# Reshaping a nanobody against a bacterial TUDOR domain protein

The target is a bacterial hypervirulence associated protein containing a TUDOR domain.

Target sequence: MTKNLKKGDQVEWNSPQGEVKGTVEKKLTEPTDIKGHHVAASQDNPEYLVESDKTGKEAAHHPESLTKIDED

Starting nanobody, numbered sequentially along the chain: EVQLVESGGGLVQPGGSLRLSCAASGRDFDLASMGWFRQAPGKGRELVASIEPEPFPTYYPDSVEGRFTISRDNAKRMVYLQMNSLRAEDTAVYYCAAFLRSASGTNENYWGQGTQVTVSS

Folding the sequences together gives this model.
Amino acid sequence: MTKNLKKGDQVEWNSPQGEVKGTVEKKLTEPTDIKGHHVAASQDNPEYLVESDKTGKEAAHHPESLTKIDED
Amino acid sequence: EVQLVESGGGLVQPGGSLRLSCAASGRDFDLASMGWFRQAPGKGRELVASIEPEPFPTYYPDSVEGRFTISRDNAKRMVYLQMNSLRAEDTAVYYCAAFLRSASGTNENYWGQGTQVTVSS
């Protein structure tokens, strides 16, 4: 249940392109501007900057939107 | 629980432009990955644009890239699709959709009722 992700973790989320996989690049625990857009993260409400394997682009996702992928 | 209402469809001449709007109500709009899909008569529903949360990266299939632009305004709970250089093959019902995941990891997809776009002389 608890999602405590770190840089390098593989994750997936639900998207118009299907289940998209990506890599966690950064945990955001304070308000942050990314490419001119405000991300209202905090320690109580962290977000994760994730790079999509499908597009190579980054987006800030809320932890409950992400599922960690466990590699064997 | 997300409800989506599309508007802005209509009849337009080839080469023309339309701007579709999608008004969202309910919770978690800011968390959703959003998309516009279309379905022409006798065909399957196909993705035409997607947009992620901040900083709003987008994706378009080749058939519409350079002609369609998706955008979103989280403060107004709106998603838009600007359609330029319209062609007859763009004629379809256009759907706004939201893609979320529940706390238990189950995918939750929400769809609007659709808005008709007809490109004809």

All structures and changes in binding described here come from computation, and none has been measured.

## CDR2 and the target's K57 strand

Q: What does P57F/S102P do to the starting design?

A: Predicted binding is much weaker. The binder's P57, in CDR2, rests against target K57 and A59, while S102 in CDR3 only grazes target E64. The variant cannot be placed reliably on the target. Removing one proline and adding another could reshape both loops, but their effects cannot be separated.

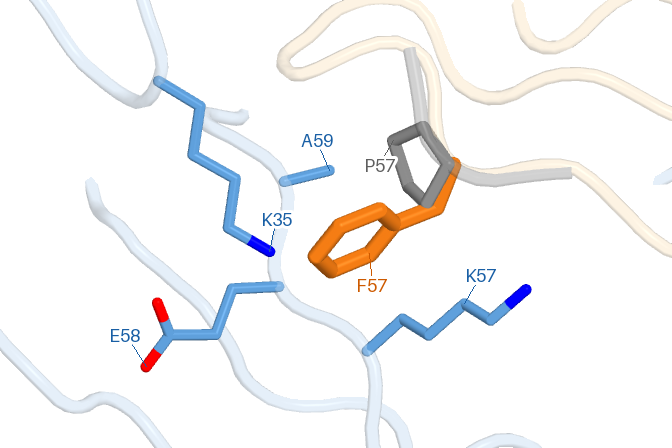
P57F overlaid on the earlier pose near target K57, E58 and A59, with the old side chain gray, the new one orange and target residues blue. The close-ups each come from a single predicted structure, whose polar contacts are dashed; the description keeps to bonds found in a majority of the models.

Q: How does T58I/Y59R fare, further along CDR2?

A: It is predicted to impair binding. The binder's T58 makes a backbone hydrogen bond with target K57, which I58 hardly reaches. Binder Y59 lies against target Q17 and T55, whereas R59 keeps only T55. A new hydrogen bond from binder S33 to the target's N14 backbone apparently cannot make up for this, and the starting design remains the running best.

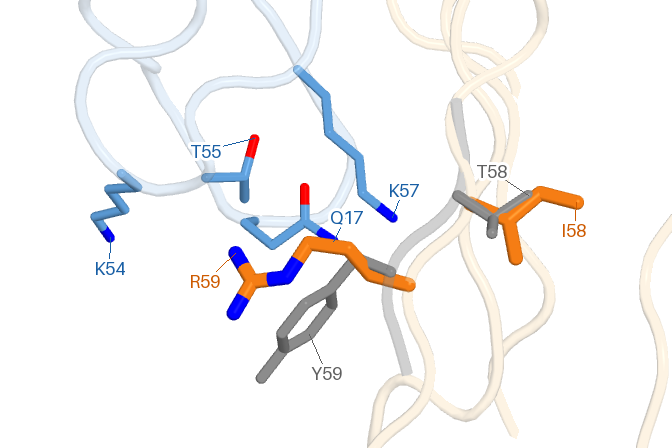
T58I/Y59R beside target Q17, T55 and K57.

## CDR3 and the target's N14 strand

Q: What happens with N107Y/E108L in CDR3?

A: Predicted binding is stronger. The binder's N107 touches target N14 and hydrogen-bonds to E19. Y107 spreads across target E12, W13, N14 and E19, with a hydrogen bond to E12. Next door, binder E108 only skims target N14, but L108 forms a backbone hydrogen bond with it.

Binder R101 gives up target W13 and its salt bridge to E19, gaining hydrogen bonds to T67 and the E64 backbone, and binder S33 bonds to the N14 backbone. The broad aromatic ring may suit this strand, and dropping a negative charge near the target's glutamates may help too. Both replacements enter the running best.

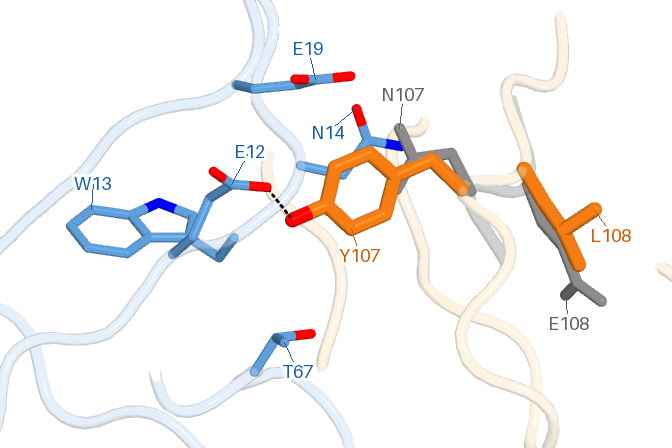
N107Y/E108L with target E12, W13, N14 and E19.

## Around the target's H61 and H62

Q: How does CDR1 respond to L31R?

A: This replacement is predicted to weaken binding sharply. The binder's L31 leans on target H62 and E64, and with arginine there is no dependable model of the complex. A positive charge beside a glutamate looks attractive, but leucine's compact, nonpolar shape may matter more here. L31 stays.

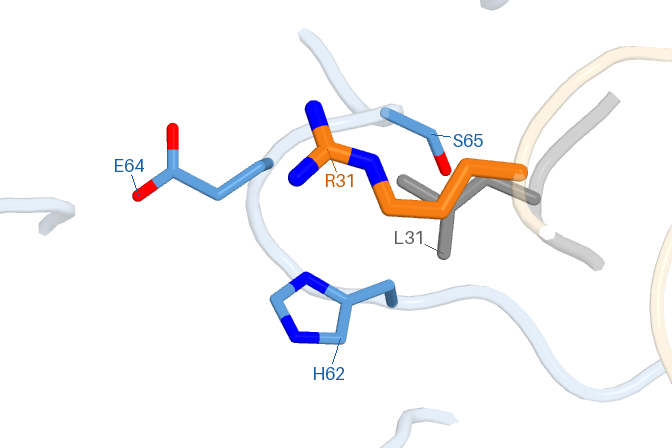
L31R next to target H62, E64 and S65.

Q: What comes of P53V in CDR2?

A: It is predicted to improve binding. Valine sits against target H61 just as proline does, and the binder's nearby P55 gains contact with target A59. Valine is similarly small and nonpolar but leaves the backbone freer, which may let the loop settle against the strand. V53 joins Y107 and L108 in the running best.

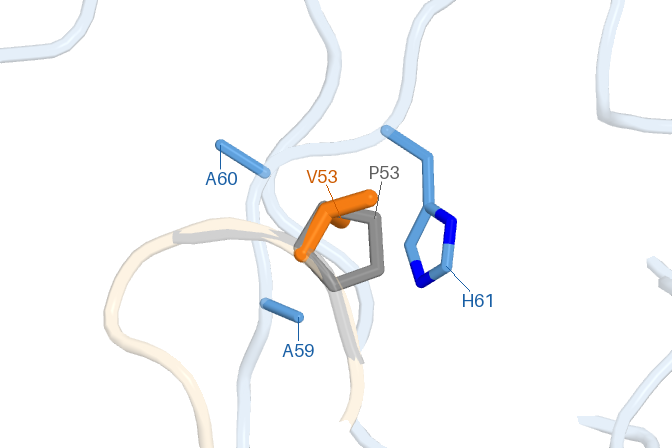
P53V alongside target A59, A60 and H61.

Q: And V53Y/R101Y, which puts a tyrosine in both CDR2 and CDR3?

A: Predicted binding is far weaker. In the running best, V53 meets target H61, while R101 lies along target S65 and L66 and hydrogen-bonds to T67 and the E64 backbone. The variant has no trustworthy bound arrangement. Tyrosine could be too large at 53, or unable to reproduce arginine's bonds at 101, or both. Neither replacement is kept.

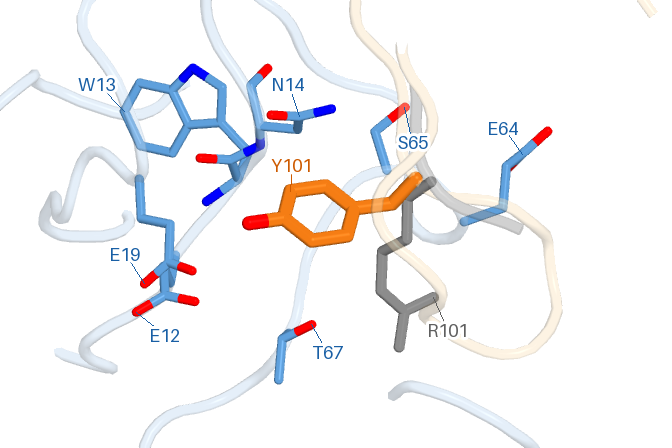
R101Y overlaid on the earlier pose, with target E19, E64, S65 and T67.

## The target's N14 to P16 stretch and its flanks

Q: What is the effect of F99P at the start of CDR3?

A: It is predicted to impair binding severely. Like the binder's F99, P99 touches target N14, S15 and P16, but its surroundings change. Binder L47 and S50 lose target P16, and S33 loses its bond to the N14 backbone, although binder N109 gains contact with P16 and a hydrogen bond to its backbone. The large aromatic ring may be what seats this target loop against the rest of the nanobody, so F99 stays.

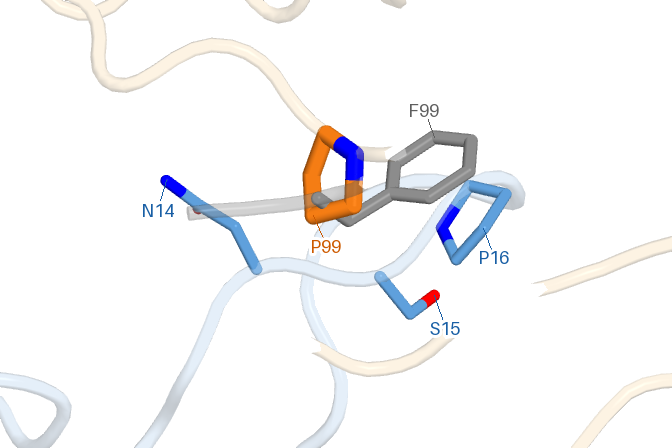
F99P against target N14, S15 and P16.

Q: Where does L31F/Y107A lead?

A: To weaker predicted binding. Binder F31 keeps target H62 and trades E64 for a backbone hydrogen bond with S65. Binder A107 retains only target N14, giving up tyrosine's bond to E12 and its contact with W13 and E19. Binder R101 turns toward E12 and W13 and loses its bond to the E64 backbone, while S33 lets go of the N14 backbone. The missing tyrosine is a plausible cause, though F31 may contribute. The running best is unchanged.

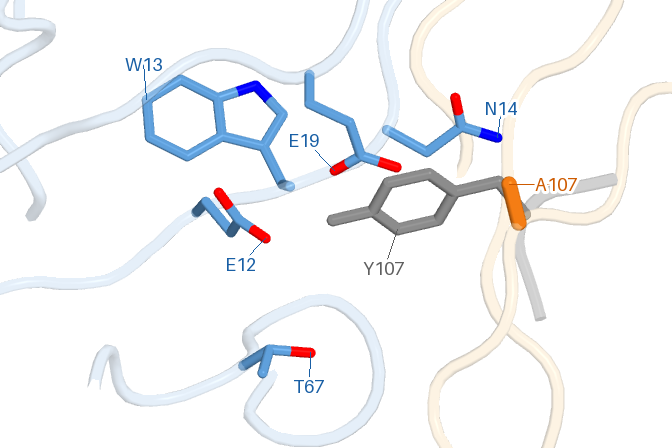
Y107A facing target E12, W13, N14 and E19.

Q: What about two arginines in CDR3, L100R/Y107R?

A: The pair is predicted to weaken binding. Binder R100 preserves leucine's backbone hydrogen bond with target N14. Binder R107 touches N14 and forms a salt bridge with target E19, but lacks tyrosine's contacts with E12 and W13. Binder R101 also pairs with E19, losing target L66 and its bond to the E64 backbone. Matching charges on this exposed strand seems to be worth less than the contacts surrendered, and the pair is set aside.

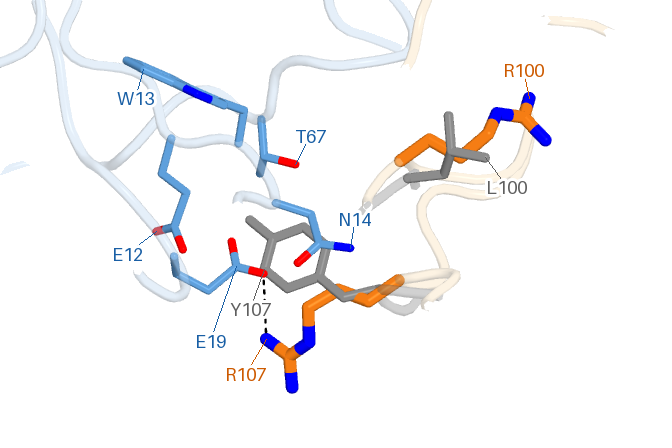
L100R/Y107R near target E12, W13, N14 and E19.

Q: What does F99Q, a polar side chain in place of the ring, bring?

A: Predicted binding is a great deal weaker. The binder's F99 covers target N14, S15 and P16, whereas the glutamine variant finds no convincing position on the target. Aromatic faces stack well against proline, and a flexible amide is probably a poor substitute. The running best keeps F99.

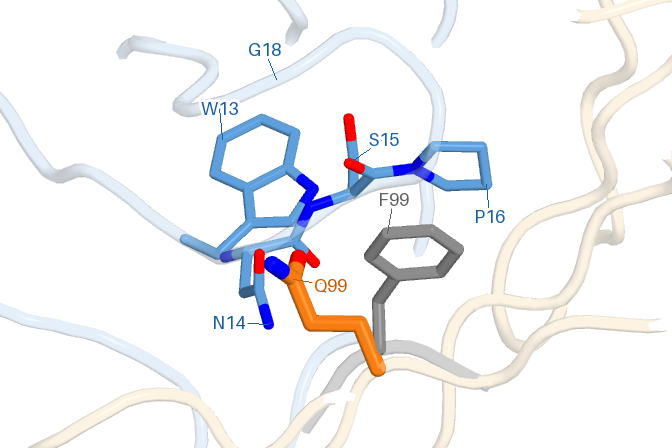
F99Q overlaid on the earlier pose beside target N14, S15 and P16.

Q: How does E52T in CDR2 compare?

A: With threonine, predicted binding is weaker. The binder's E52 both rests on target W13 and hydrogen-bonds to it. T52 only brushes target W13, A59 and H61, and the bond from binder S33 to the N14 backbone disappears. Glutamate can accept a hydrogen bond from tryptophan's ring nitrogen, and threonine is probably too short to do so here. E52 stays.

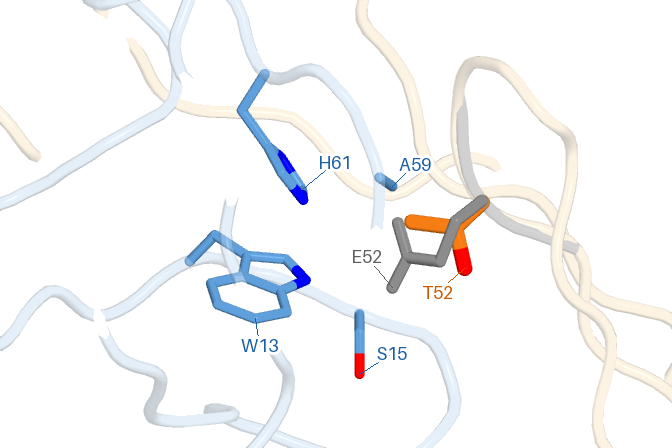
E52T among target W13, S15, A59 and H61.

Q: What follows from G35N in CDR1?

A: It is predicted to weaken binding greatly. The binder's G35 makes only glancing contact with target P16, yet with asparagine the complex cannot be modelled with confidence. Glycine may supply the empty space that P16 needs, or an added side chain may disturb the nanobody itself. G35 is retained.

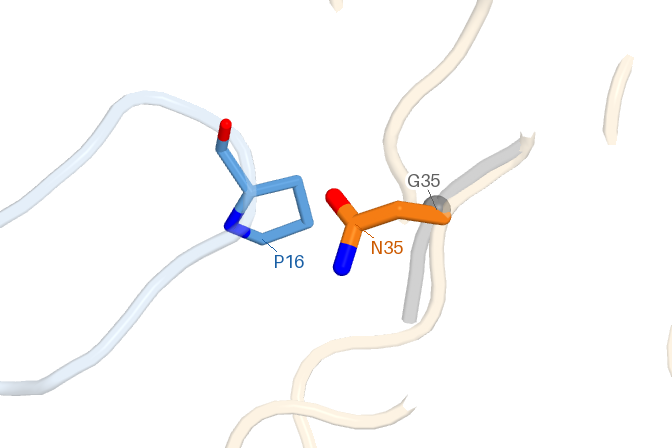
G35N overlaid on the earlier pose next to target P16.

Q: What do the modest size increases of S33V/S50T do?

A: Predicted binding is much weaker. Binder S33, in CDR1, touches target S15 and hydrogen-bonds to the N14 backbone, while S50 in CDR2 lies against target P16. No reliable complex emerges for the variant. Valine has no hydroxyl for that bond, and both new side chains are branched, which could crowd the target loop. Either might be responsible, and both serines stay.

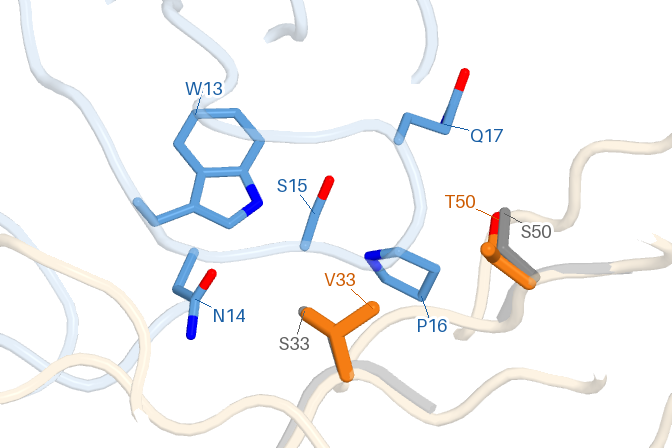
S33V/S50T overlaid on the earlier pose around target N14, S15 and P16.

## CDR2 along the target's K57 to A60

Q: What happens when P57G removes the side chain altogether?

A: It is predicted to impair binding heavily. The binder's P57 sits on target K57 and A59, but G57 merely skims E58. Binder E54 loses target H37 and its backbone pairing with A60, and binder P55 loses target I34. New contacts, including E54 with target V39 and E52 with A59, evidently do not compensate. Proline probably holds CDR2 in shape, a reading that also fits the earlier round containing P57F. P57 stays.

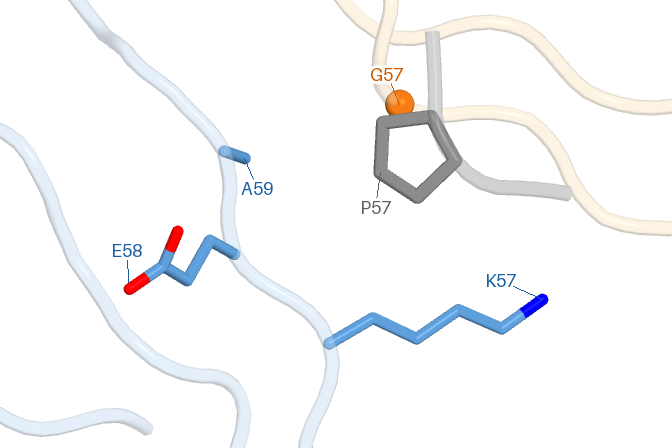
P57G beside target K57, E58 and A59.

## CDR3 across the target's E12 to E19

Q: What does the added hydroxyl of F99Y change?

A: Predicted binding is about the same. Binder Y99 covers target N14, S15 and P16 as phenylalanine does. Binder S50 gains a hydrogen bond to target Q17 and Y107 leans more closely on target E12, with no clear benefit. Together with the proline and glutamine results, this suggests that the aromatic ring is what counts. The running best keeps F99.

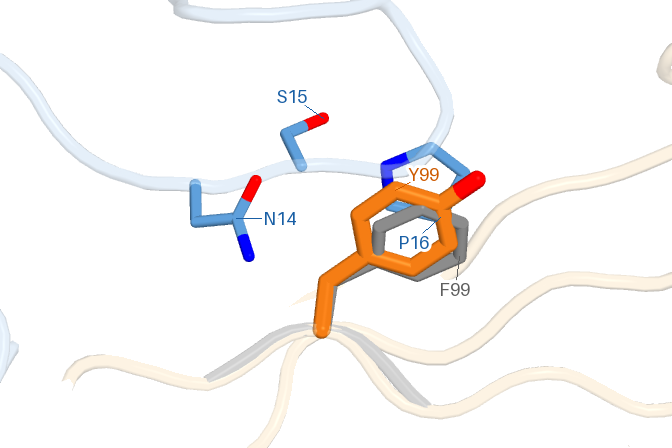
F99Y over target N14, S15 and P16.

Q: How does CDR3 fare with two amides, R101N/Y107Q?

A: Predicted binding is weaker. Binder N101 hydrogen-bonds to the target's N14 backbone but loses arginine's contacts with E64 through T67. Binder Q107 touches only N14, where tyrosine also reaches target E12, W13 and E19, and binder L108 loses its backbone bond to N14. The smaller side chains seem to cover too little of the target, and neither is carried forward.

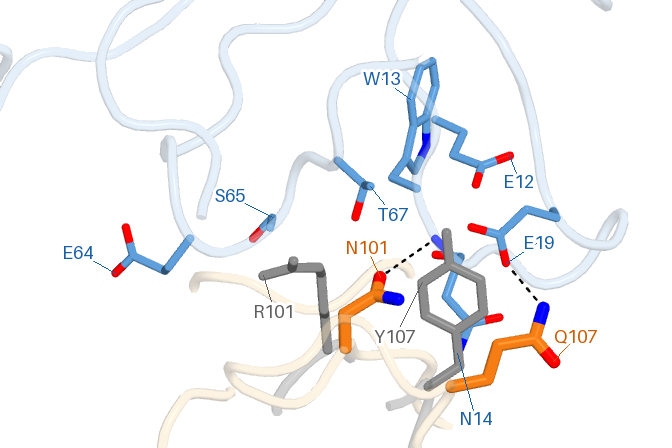
R101N/Y107Q with target E12, N14, E19, E64 and T67.

## What this target wants from a binder

The best design overall carries P53V/N107Y/E108L. Its predicted binding is stronger than the starting design's, and its interface is modelled with confidence.

Final sequence: EVQLVESGGGLVQPGGSLRLSCAASGRDFDLASMGWFRQAPGKGRELVASIEVEPFPTYYPDSVEGRFTISRDNAKRMVYLQMNSLRAEDTAVYYCAAFLRSASGTYLNYWGQGTQVTVSS

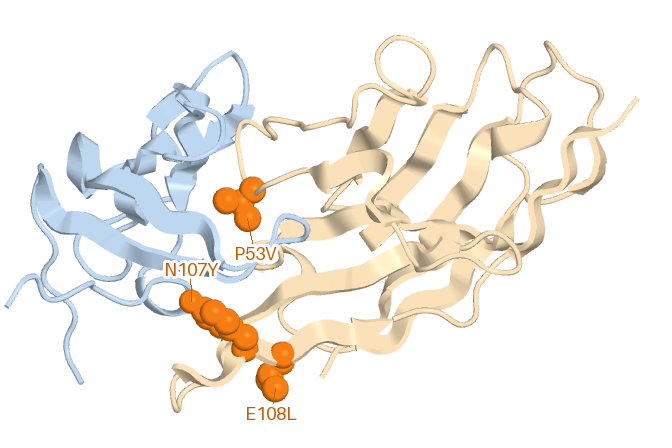
The whole final complex, with the target pale blue, the binder pale orange and the side chains changed by P53V/N107Y/E108L as orange spheres.

The predictions favor a close fit around the target's N14 to P16. On the binder, that means an aromatic ring at 99, either phenylalanine or tyrosine, with small residues at S33, G35 and S50 and framework F37 and L47 against target P16. Target N14 anchors hydrogen bonds from binder S33, L100, L108 and N109.

In CDR3 they favor Y107 spread over target E12, W13 and E19, with R101 reaching E64 through T67. Position 107 only ever changes alongside another, so the case for tyrosine rests on a consistent pattern across rounds. In CDR2 they favor E52 reaching target W13, a compact valine at 53 against H61, and P57 supporting the loop, with T58 and Y59 intact. In CDR1, leucine at 31 is the preferred partner for target H62 and E64.

The predictions argue against crowding the target's P16, removing the ring at binder 99, loosening CDR2 at 57, and adding arginines simply because the target has glutamates nearby.